# Substitutions in a minibinder against a DUF306 protein

The target was a DUF306 domain-containing protein from *Croceivirga radicis*.

Target sequence: MADKNAKQEAKKIEIDPKKKATKTEVGTANIHDIWILERIDNVAANEVFTNKEAPFLEVNTKTKRLMGTTGCYEYYSNLKLDGHKISLSEFVSMEKACNQELSIEKEFLNQLKQIDSFSVAPLKLIFSTKEKNILEFKKVD

Starting binder: SLRVEIGDIRIYFKFKRVGKDYVVRVFLFAERRIEHFRVRAKSKRELARRALPKLYEALRRILQ

In silico complex, binder last:
């Protein structure tokens, strides 16, 4: 129940429901949430993704899975977290029908599958690779 | 923000105001299915009324 580094739900709707929702901790970092890409290697996502939304993903610490979409791809993976280390395994992606240039989406997926460390703050999640790529996400809110 | 789990389906409701409007973005995650949609309305009641059919249809697609 609950999530978030922001605030909480059901109430709706426009909520800030507190109803169960819950319990949401303000100011507490929690990686288990939905995150949307804000920057890739210090380039703003809105400058390089041509669809209306940048890639987003769910990090699920209960099921130990990560999954999301880039627009034209959906992807799924197991994840392990250990301290500030993260690794993805059994990474699968599926292309949906799209009439768009896909090179940036493919680059994002290539970097994502190679992440090895993370840092999390209440509204920001950063993944890094051994090759020093940086994927910076903001909490969807 | 509201998070609801039904079995292995996770549903996230993200609410915000845009000008005078109410907006909700709804994300559904299941084993190999991802659905999301956005609804915008002038009131909370109308937002709920418009969102429920879309949620039902998203759930139907996941469960097929």
């Amino acid at each position: 129940m609950a999530d978030k580094n922001a605030k909480q739900e059901a109430k709706k709707i426009e909520i800030d429901p507190k109803k169960k929702a819950t319990k949401t901790e303000v100011g507490t970092a929690n990686i288990h949430d939905i995150w949307i890409l804000e920057r890739i290697d210090n380039v703003a996502a809105n400058e390089v993704f041509t669809n209306k939304e940048a890639p987003f993903l769910e990090v699920n610490t209960k099921t130990k899975r990560l999954m999301g979409t880039t627009g034209c791809y959906e992807y799924y993976s197991n994840l392990k977290l250990d301290g500030h280390k993260i690794s993805l395994s059994e990474f699968v992606s599926m292309e949906k029908a799209c009439n768009q240039e896909l090179s940036i989406e493919k680059e994002f997926l290539n970097q994502l599958k190679q992440i090895d460390s993370f840092s999390v703050a209440p509204l920001k999640l950063i993944f890094s690779t051994k090759e020093k790529n940086i994927l910076e996400f903001k909490k969807v809110d | 923000s509201l998070r609801v789990e039904i079995g292995d389906i996770r549903i996230y409701f993200k609410f915000k105001r845009v000008g005078k409007d109410y907006v909700v973005r709804v994300f559904l995650f299941a084993e190999r299915r991802i659905e999301h949609f956005r609804v915008r309305a002038k009131s909370k009641r109308e937002l709920a009324r418009r969102a429920l059919p879309k949620l039902y249809e998203a759930l139907r697609r996941i469960l097929q």

All structures and outcomes here were predicted by computation, and none was tested experimentally.

## Phe15→Leu

The binder's Phe15, on strand 2, had no steady target contact. With leucine there, predicted binding was unchanged relative to the parent, meaning the best design so far. The pose shifted, but leucine found no lasting partner either.

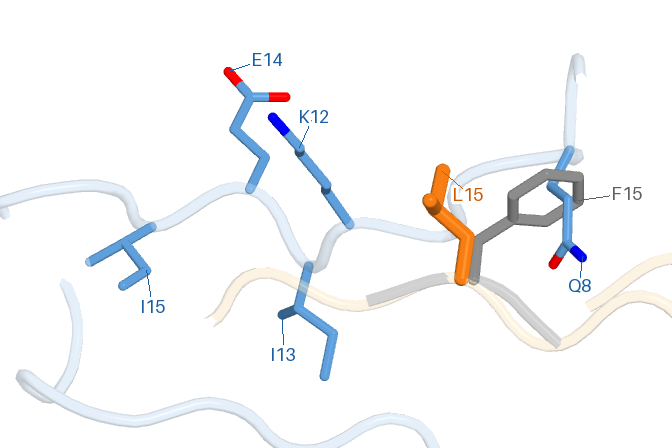
Phe15→Leu near target Ile13 and Ile15, with the old side chain gray, the new one orange and target residues blue. The close-ups each come from a single predicted structure, whose polar contacts are dashed; only those that persist from model to model count as bonds in the text.

## Ile34→Arg

The binder's Ile34, on strand 4, rested against target Phe56, Met67, Gly68, Glu74 and Tyr76. After the substitution, the binder was predicted to hold on more loosely than the parent. Arginine formed a salt bridge with Glu74 but left Met67 and Tyr76 and approached the target's positive Lys96. The ion pair probably could not repay the lost hydrophobic packing.

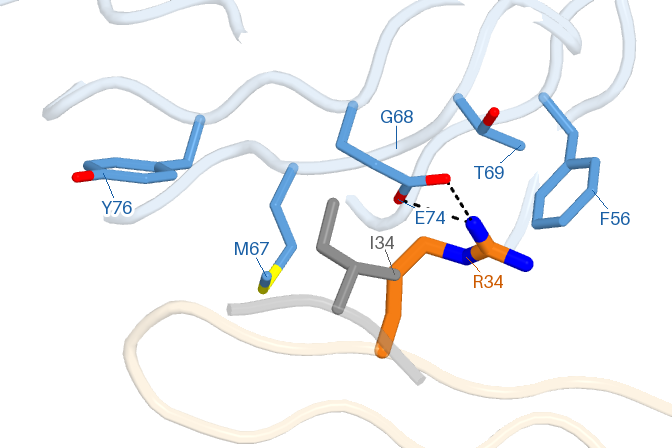
Ile34→Arg with target Phe56, Met67, Glu74 and Tyr76.

## Phe27→Tyr

On strand 3, Phe27 touched the target's Ile34, Phe56 and Val140. With tyrosine, affinity was expected to hold steady. The ring kept the same partners, suggesting that the hydroxyl added little.

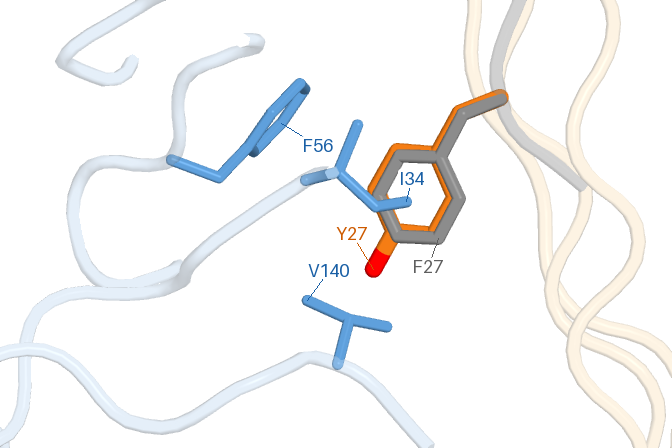
Phe27→Tyr with target Ile34, Phe56 and Val140, the old binder overlaid on the new pose.

## Lys14→Val

Lys14, on strand 2, made a salt bridge with target Asp33 and lay against Val140, hydrogen-bonding to its backbone. Judged against the parent, this candidate's predicted hold was firmer, and it became the new parent. In a shifted pose, valine met target Val140 and Asp141. Its preference for β-strands may have outweighed the lost polar bonds.

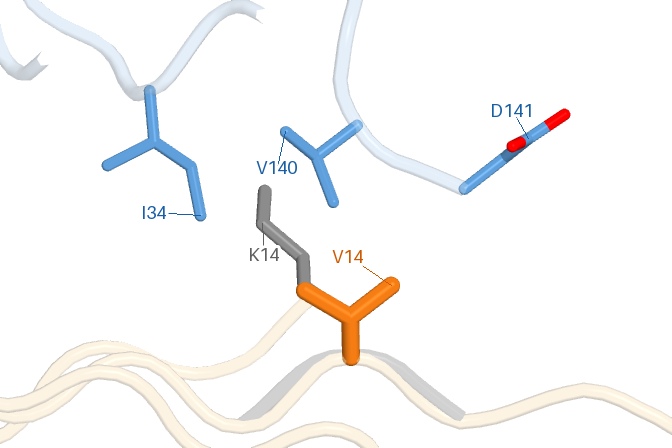
Lys14→Val with target Val140 and Asp141, the old binder overlaid on the new pose.

## Arg3→Ser + Ile34→Val

Arg3, on strand 1, grazed target His32, while the binder's Ile34 covered target Phe56, Met67, Gly68 and Tyr76. Predicted binding came out unchanged. Serine hydrogen-bonded to target Thr22, and the shorter valine retained only Phe56 and Gly68. A gain may have offset a loss.

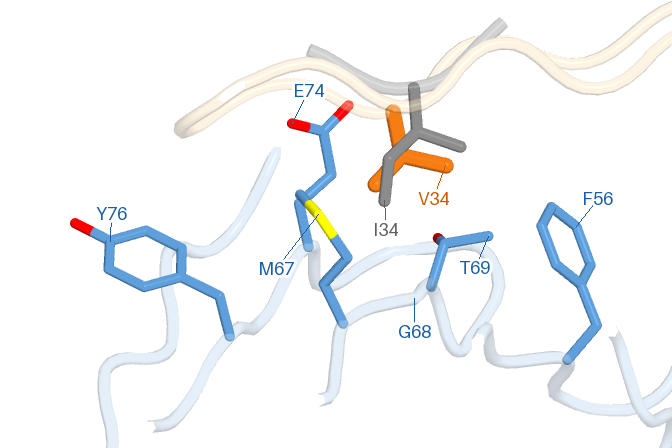
Ile34→Val with target Phe56, Met67, Gly68 and Tyr76.

## Val4→Glu + Arg32→Ile

Val4, on strand 1, lacked a steady partner. The loop residue Arg32 sat near the target's like-charged Arg65 and made a backbone hydrogen bond to Tyr76. After both substitutions, the modelled binder held on about as tightly as the parent. Glutamate found no partner, and isoleucine kept the backbone bond. New packing elsewhere, on target Glu9, Ile13 and Ile15, brought no evident net benefit.

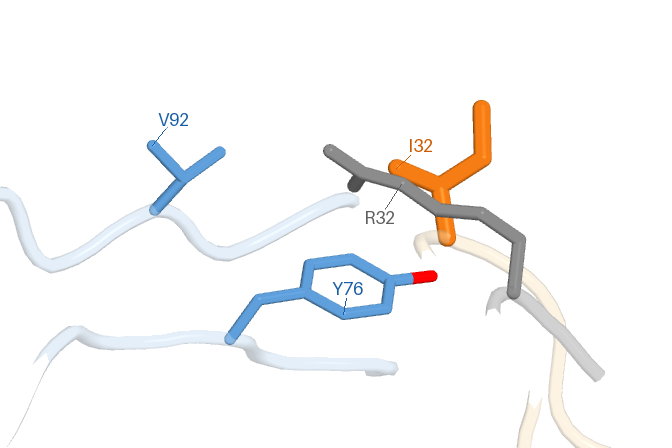
Arg32→Ile with target Tyr76 and Val92.

## Leu63→Phe

Leu63, at the end of the binder's helix, made no consistent target contact. With phenylalanine, affinity was predicted to stay level. The ring made none either, which probably explains the indifference.

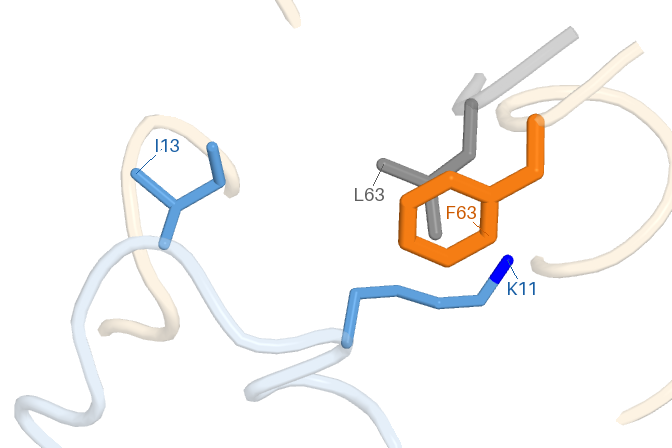
Leu63→Phe with target Lys11 and Ile13.

## Arg33→Gly

Arg33, on strand 4, only brushed target Tyr76. The glycine candidate's computed hold was firmer than the parent's, and it was carried forward. Glycine itself hardly touched the target. However, binder Glu31 gained a salt bridge with target Arg65 and binder Phe29 reached target Leu57, while binder Arg32 lost its backbone bond to Tyr76. Glycine's flexibility may have let the adjoining loop settle differently.

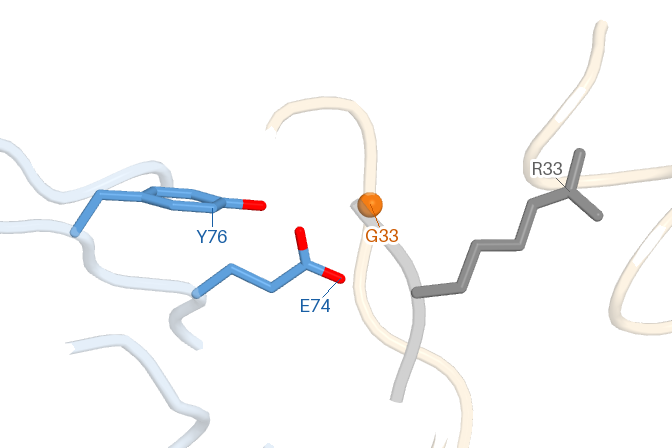
Arg33→Gly with target Glu74 and Tyr76.

## Val4→Glu + Ala30→Ser

The binder's Val4 still lacked a partner, and Ala30, on strand 3, skimmed target Met67 and Tyr76. Predicted binding improved, making this candidate the parent. Glutamate grazed target Lys19, and serine kept alanine's faint contacts. As the pose shifted, binder Arg3 paired with target Asp33, and binder Ile6 met target Glu9 and Ile13. The benefit may have been indirect, and neither substitution can be credited alone.

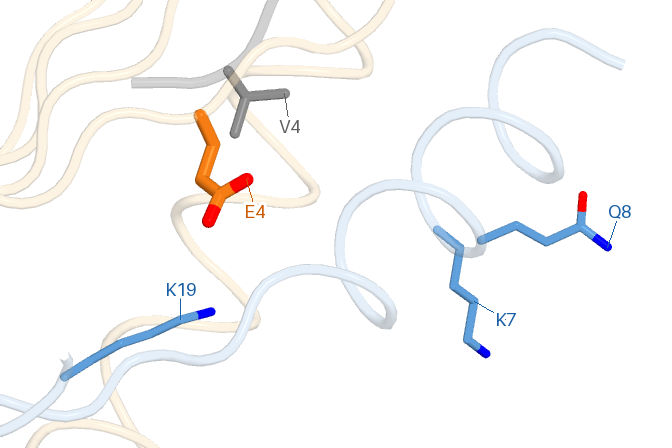
Val4→Glu with target Lys7, Gln8 and Lys19.

## Lys16→Glu

Lys16, on strand 2, lightly touched target Asp141. After the charge reversal, the binder was expected to hold on about as tightly as the parent. Glutamate had no stable contact, suggesting a peripheral position.

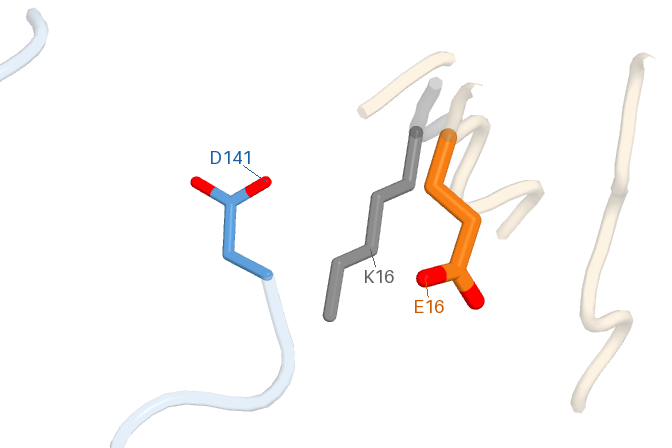
Lys16→Glu with target Asp141.

## Gly33→His

The binder's Gly33 lay just within reach of target Glu74 and Tyr76. With histidine, affinity was predicted to fall. The contacts gained with glycine disappeared, as did binder Ile34's backbone bond to Glu74, while Arg32's bond returned. Like arginine, histidine seemed to favor a less useful loop arrangement.

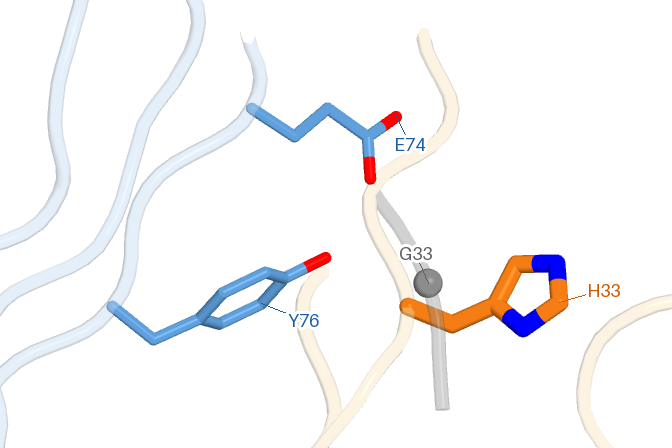
Gly33→His with target Glu74 and Tyr76.

## Glu4→Ile + Ile34→Pro

Binder Glu4 grazed target Lys19, while binder Ile34 covered the patch around target Phe56 and bonded through its backbone to Glu74. Against the parent, this candidate's predicted hold was far looser. The new isoleucine had no steady partner, and proline lost Phe56, Tyr76 and the hydrogen bond. Proline lacks an amide hydrogen and disrupts strands, making it the likelier cause, though it was not tried alone.

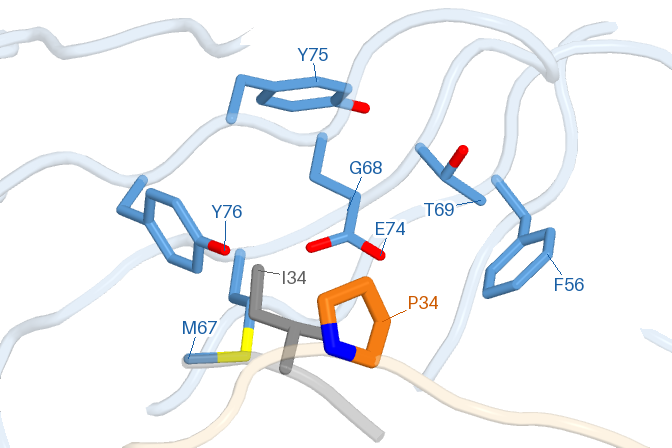
Ile34→Pro with target Phe56, Met67, Glu74 and Tyr76.

## Ser1→Met

Ser1, at the binder's tip, brushed target Thr22 and Glu25. The binding prediction was unchanged. Methionine reached the target's Ile34, but the binder's helix lost contact with target Ile15 and Lys18, possibly an even trade.

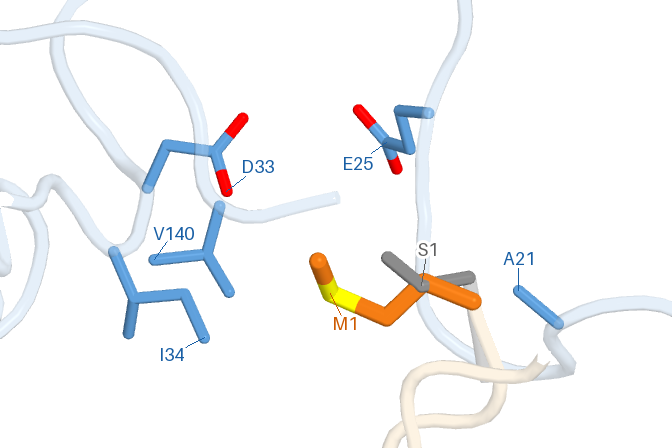
Ser1→Met with target Glu25 and Ile34.

## Leu59→Arg

Leu59, on the binder's helix, nestled against Ala6, Glu9 and Ala10 of a target helix. After the substitution, the modelled binder held on more loosely than the parent. Arginine made no lasting contact, even with Glu9, and binder Ile6 lost its packing. A long, charged side chain probably suited this alanine-lined surface poorly.

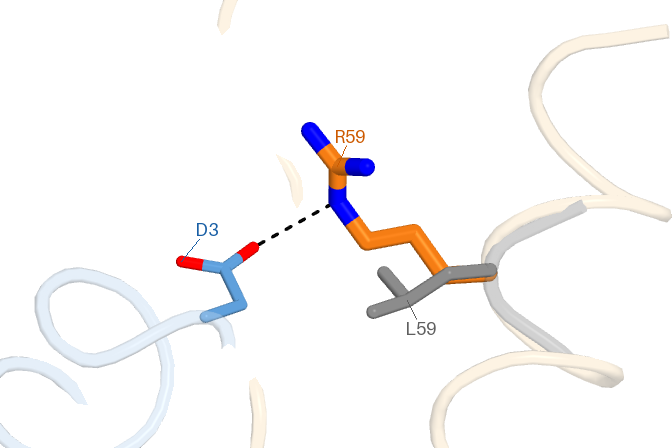
Leu59→Arg with target Asp3, the old binder overlaid on the new pose.

## Glu4→Gln

The binder's Glu4 had only a glancing contact with target Lys19. With glutamine, affinity was expected to hold steady. Glutamine leaned on target Ile13 and hydrogen-bonded to the backbone of Glu14, so a negative charge here appeared dispensable.

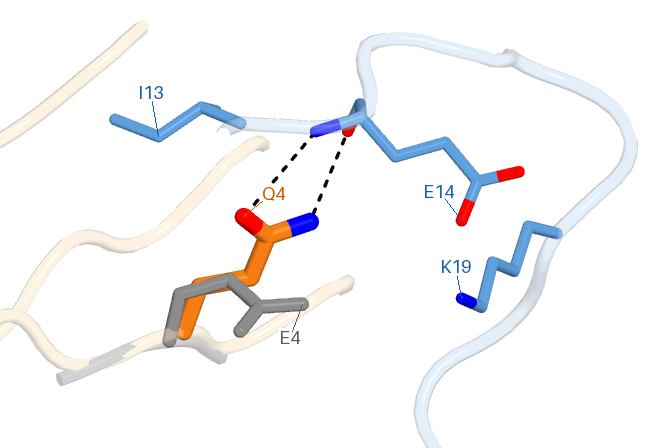
Glu4→Gln with target Ile13, Glu14 and Lys19.

## Gly33→Pro + Ala51→Glu

Binder Gly33 skimmed target Glu74 and Tyr76, while Ala51, on the binder's helix, sat against target Ile15. Judged against the parent, the predicted hold was far looser. The binder adopted a different pose, with proline against target Met67, Gly68 and Glu74, and glutamate unpartnered. A stiffened backbone, a charge facing Ile15, or both could have been responsible.

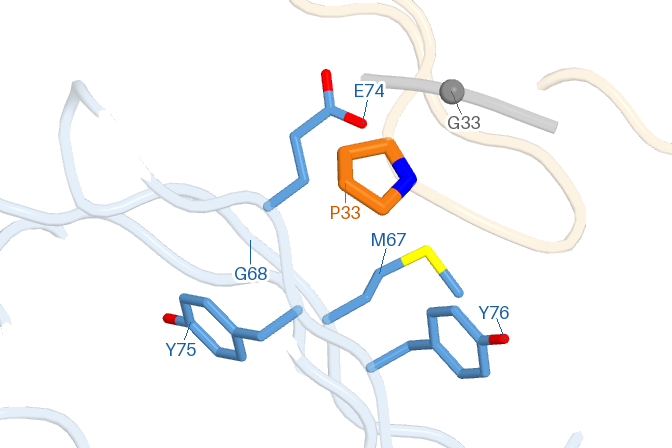
Gly33→Pro with target Met67, Gly68 and Glu74.

## Ile6→Asn + Tyr56→Arg

Ile6, on strand 1, touched target Glu9 and Ile13. Tyr56, on the binder's helix, lay over target Ala6 and Lys7 and hydrogen-bonded to Asp3's backbone. Predicted binding weakened relative to the parent. Neither replacement kept a steady contact. Lost hydrophobic packing was a plausible cause, although the two effects could not be separated.

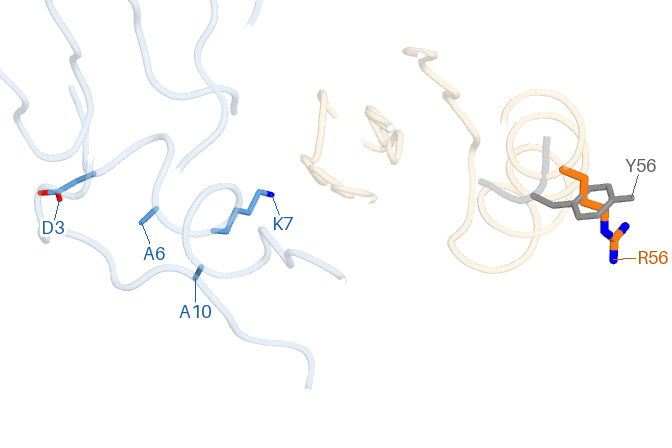
Tyr56→Arg with target Asp3, Ala6 and Lys7.

## Lys14→Val + Arg33→Gly + Val4→Glu + Ala30→Ser

The best design carried these four substitutions. It was predicted to bind far better than the starting binder, with a confidently modelled interface.

Final sequence: SLREEIGDIRIYFVFKRVGKDYVVRVFLFSERGIEHFRVRAKSKRELARRALPKLYEALRRILQ

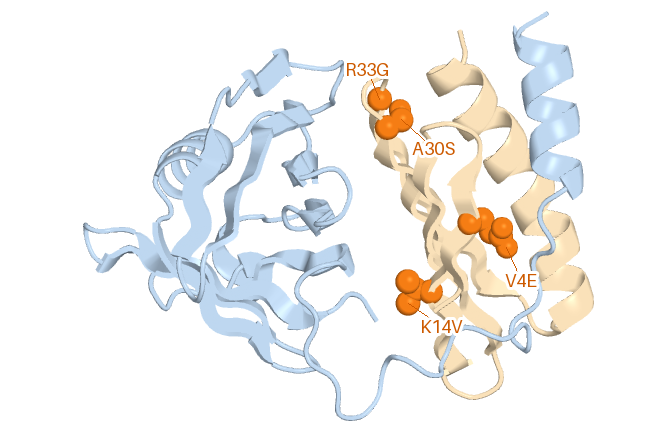
The final complex, with the target pale blue, the binder pale orange and the substituted side chains as orange spheres.

## What this target wants from a binder

The predictions favored a hydrophobic sheet face, with binder Tyr12, Phe27, Phe29 and Ile34 covering the surface around target Ile34, Phe56 and Met67. Position 27 accepted either phenylalanine or tyrosine. Salt bridges bordered this patch: binder Arg3 to target Asp33, Arg10 to Glu58, Arg25 and Arg38 to Glu53, and Glu31 to Arg65.

They also favored a second, largely nonpolar surface, where binder Ile6, Phe13, Ala51, Leu52, Leu55, Tyr56 and Leu59 held the target's N-terminal stretch around Ala6, Ala10, Ile13 and Ile15. Valine was preferred over lysine at binder position 14, and glycine over arginine or histidine at 33.

The predictions argued against arginine at binder positions 34 and 59. Proline at 33 or 34, glutamate at 51, asparagine at 6 and arginine at 56 also looked risky, though each was seen only alongside another substitution.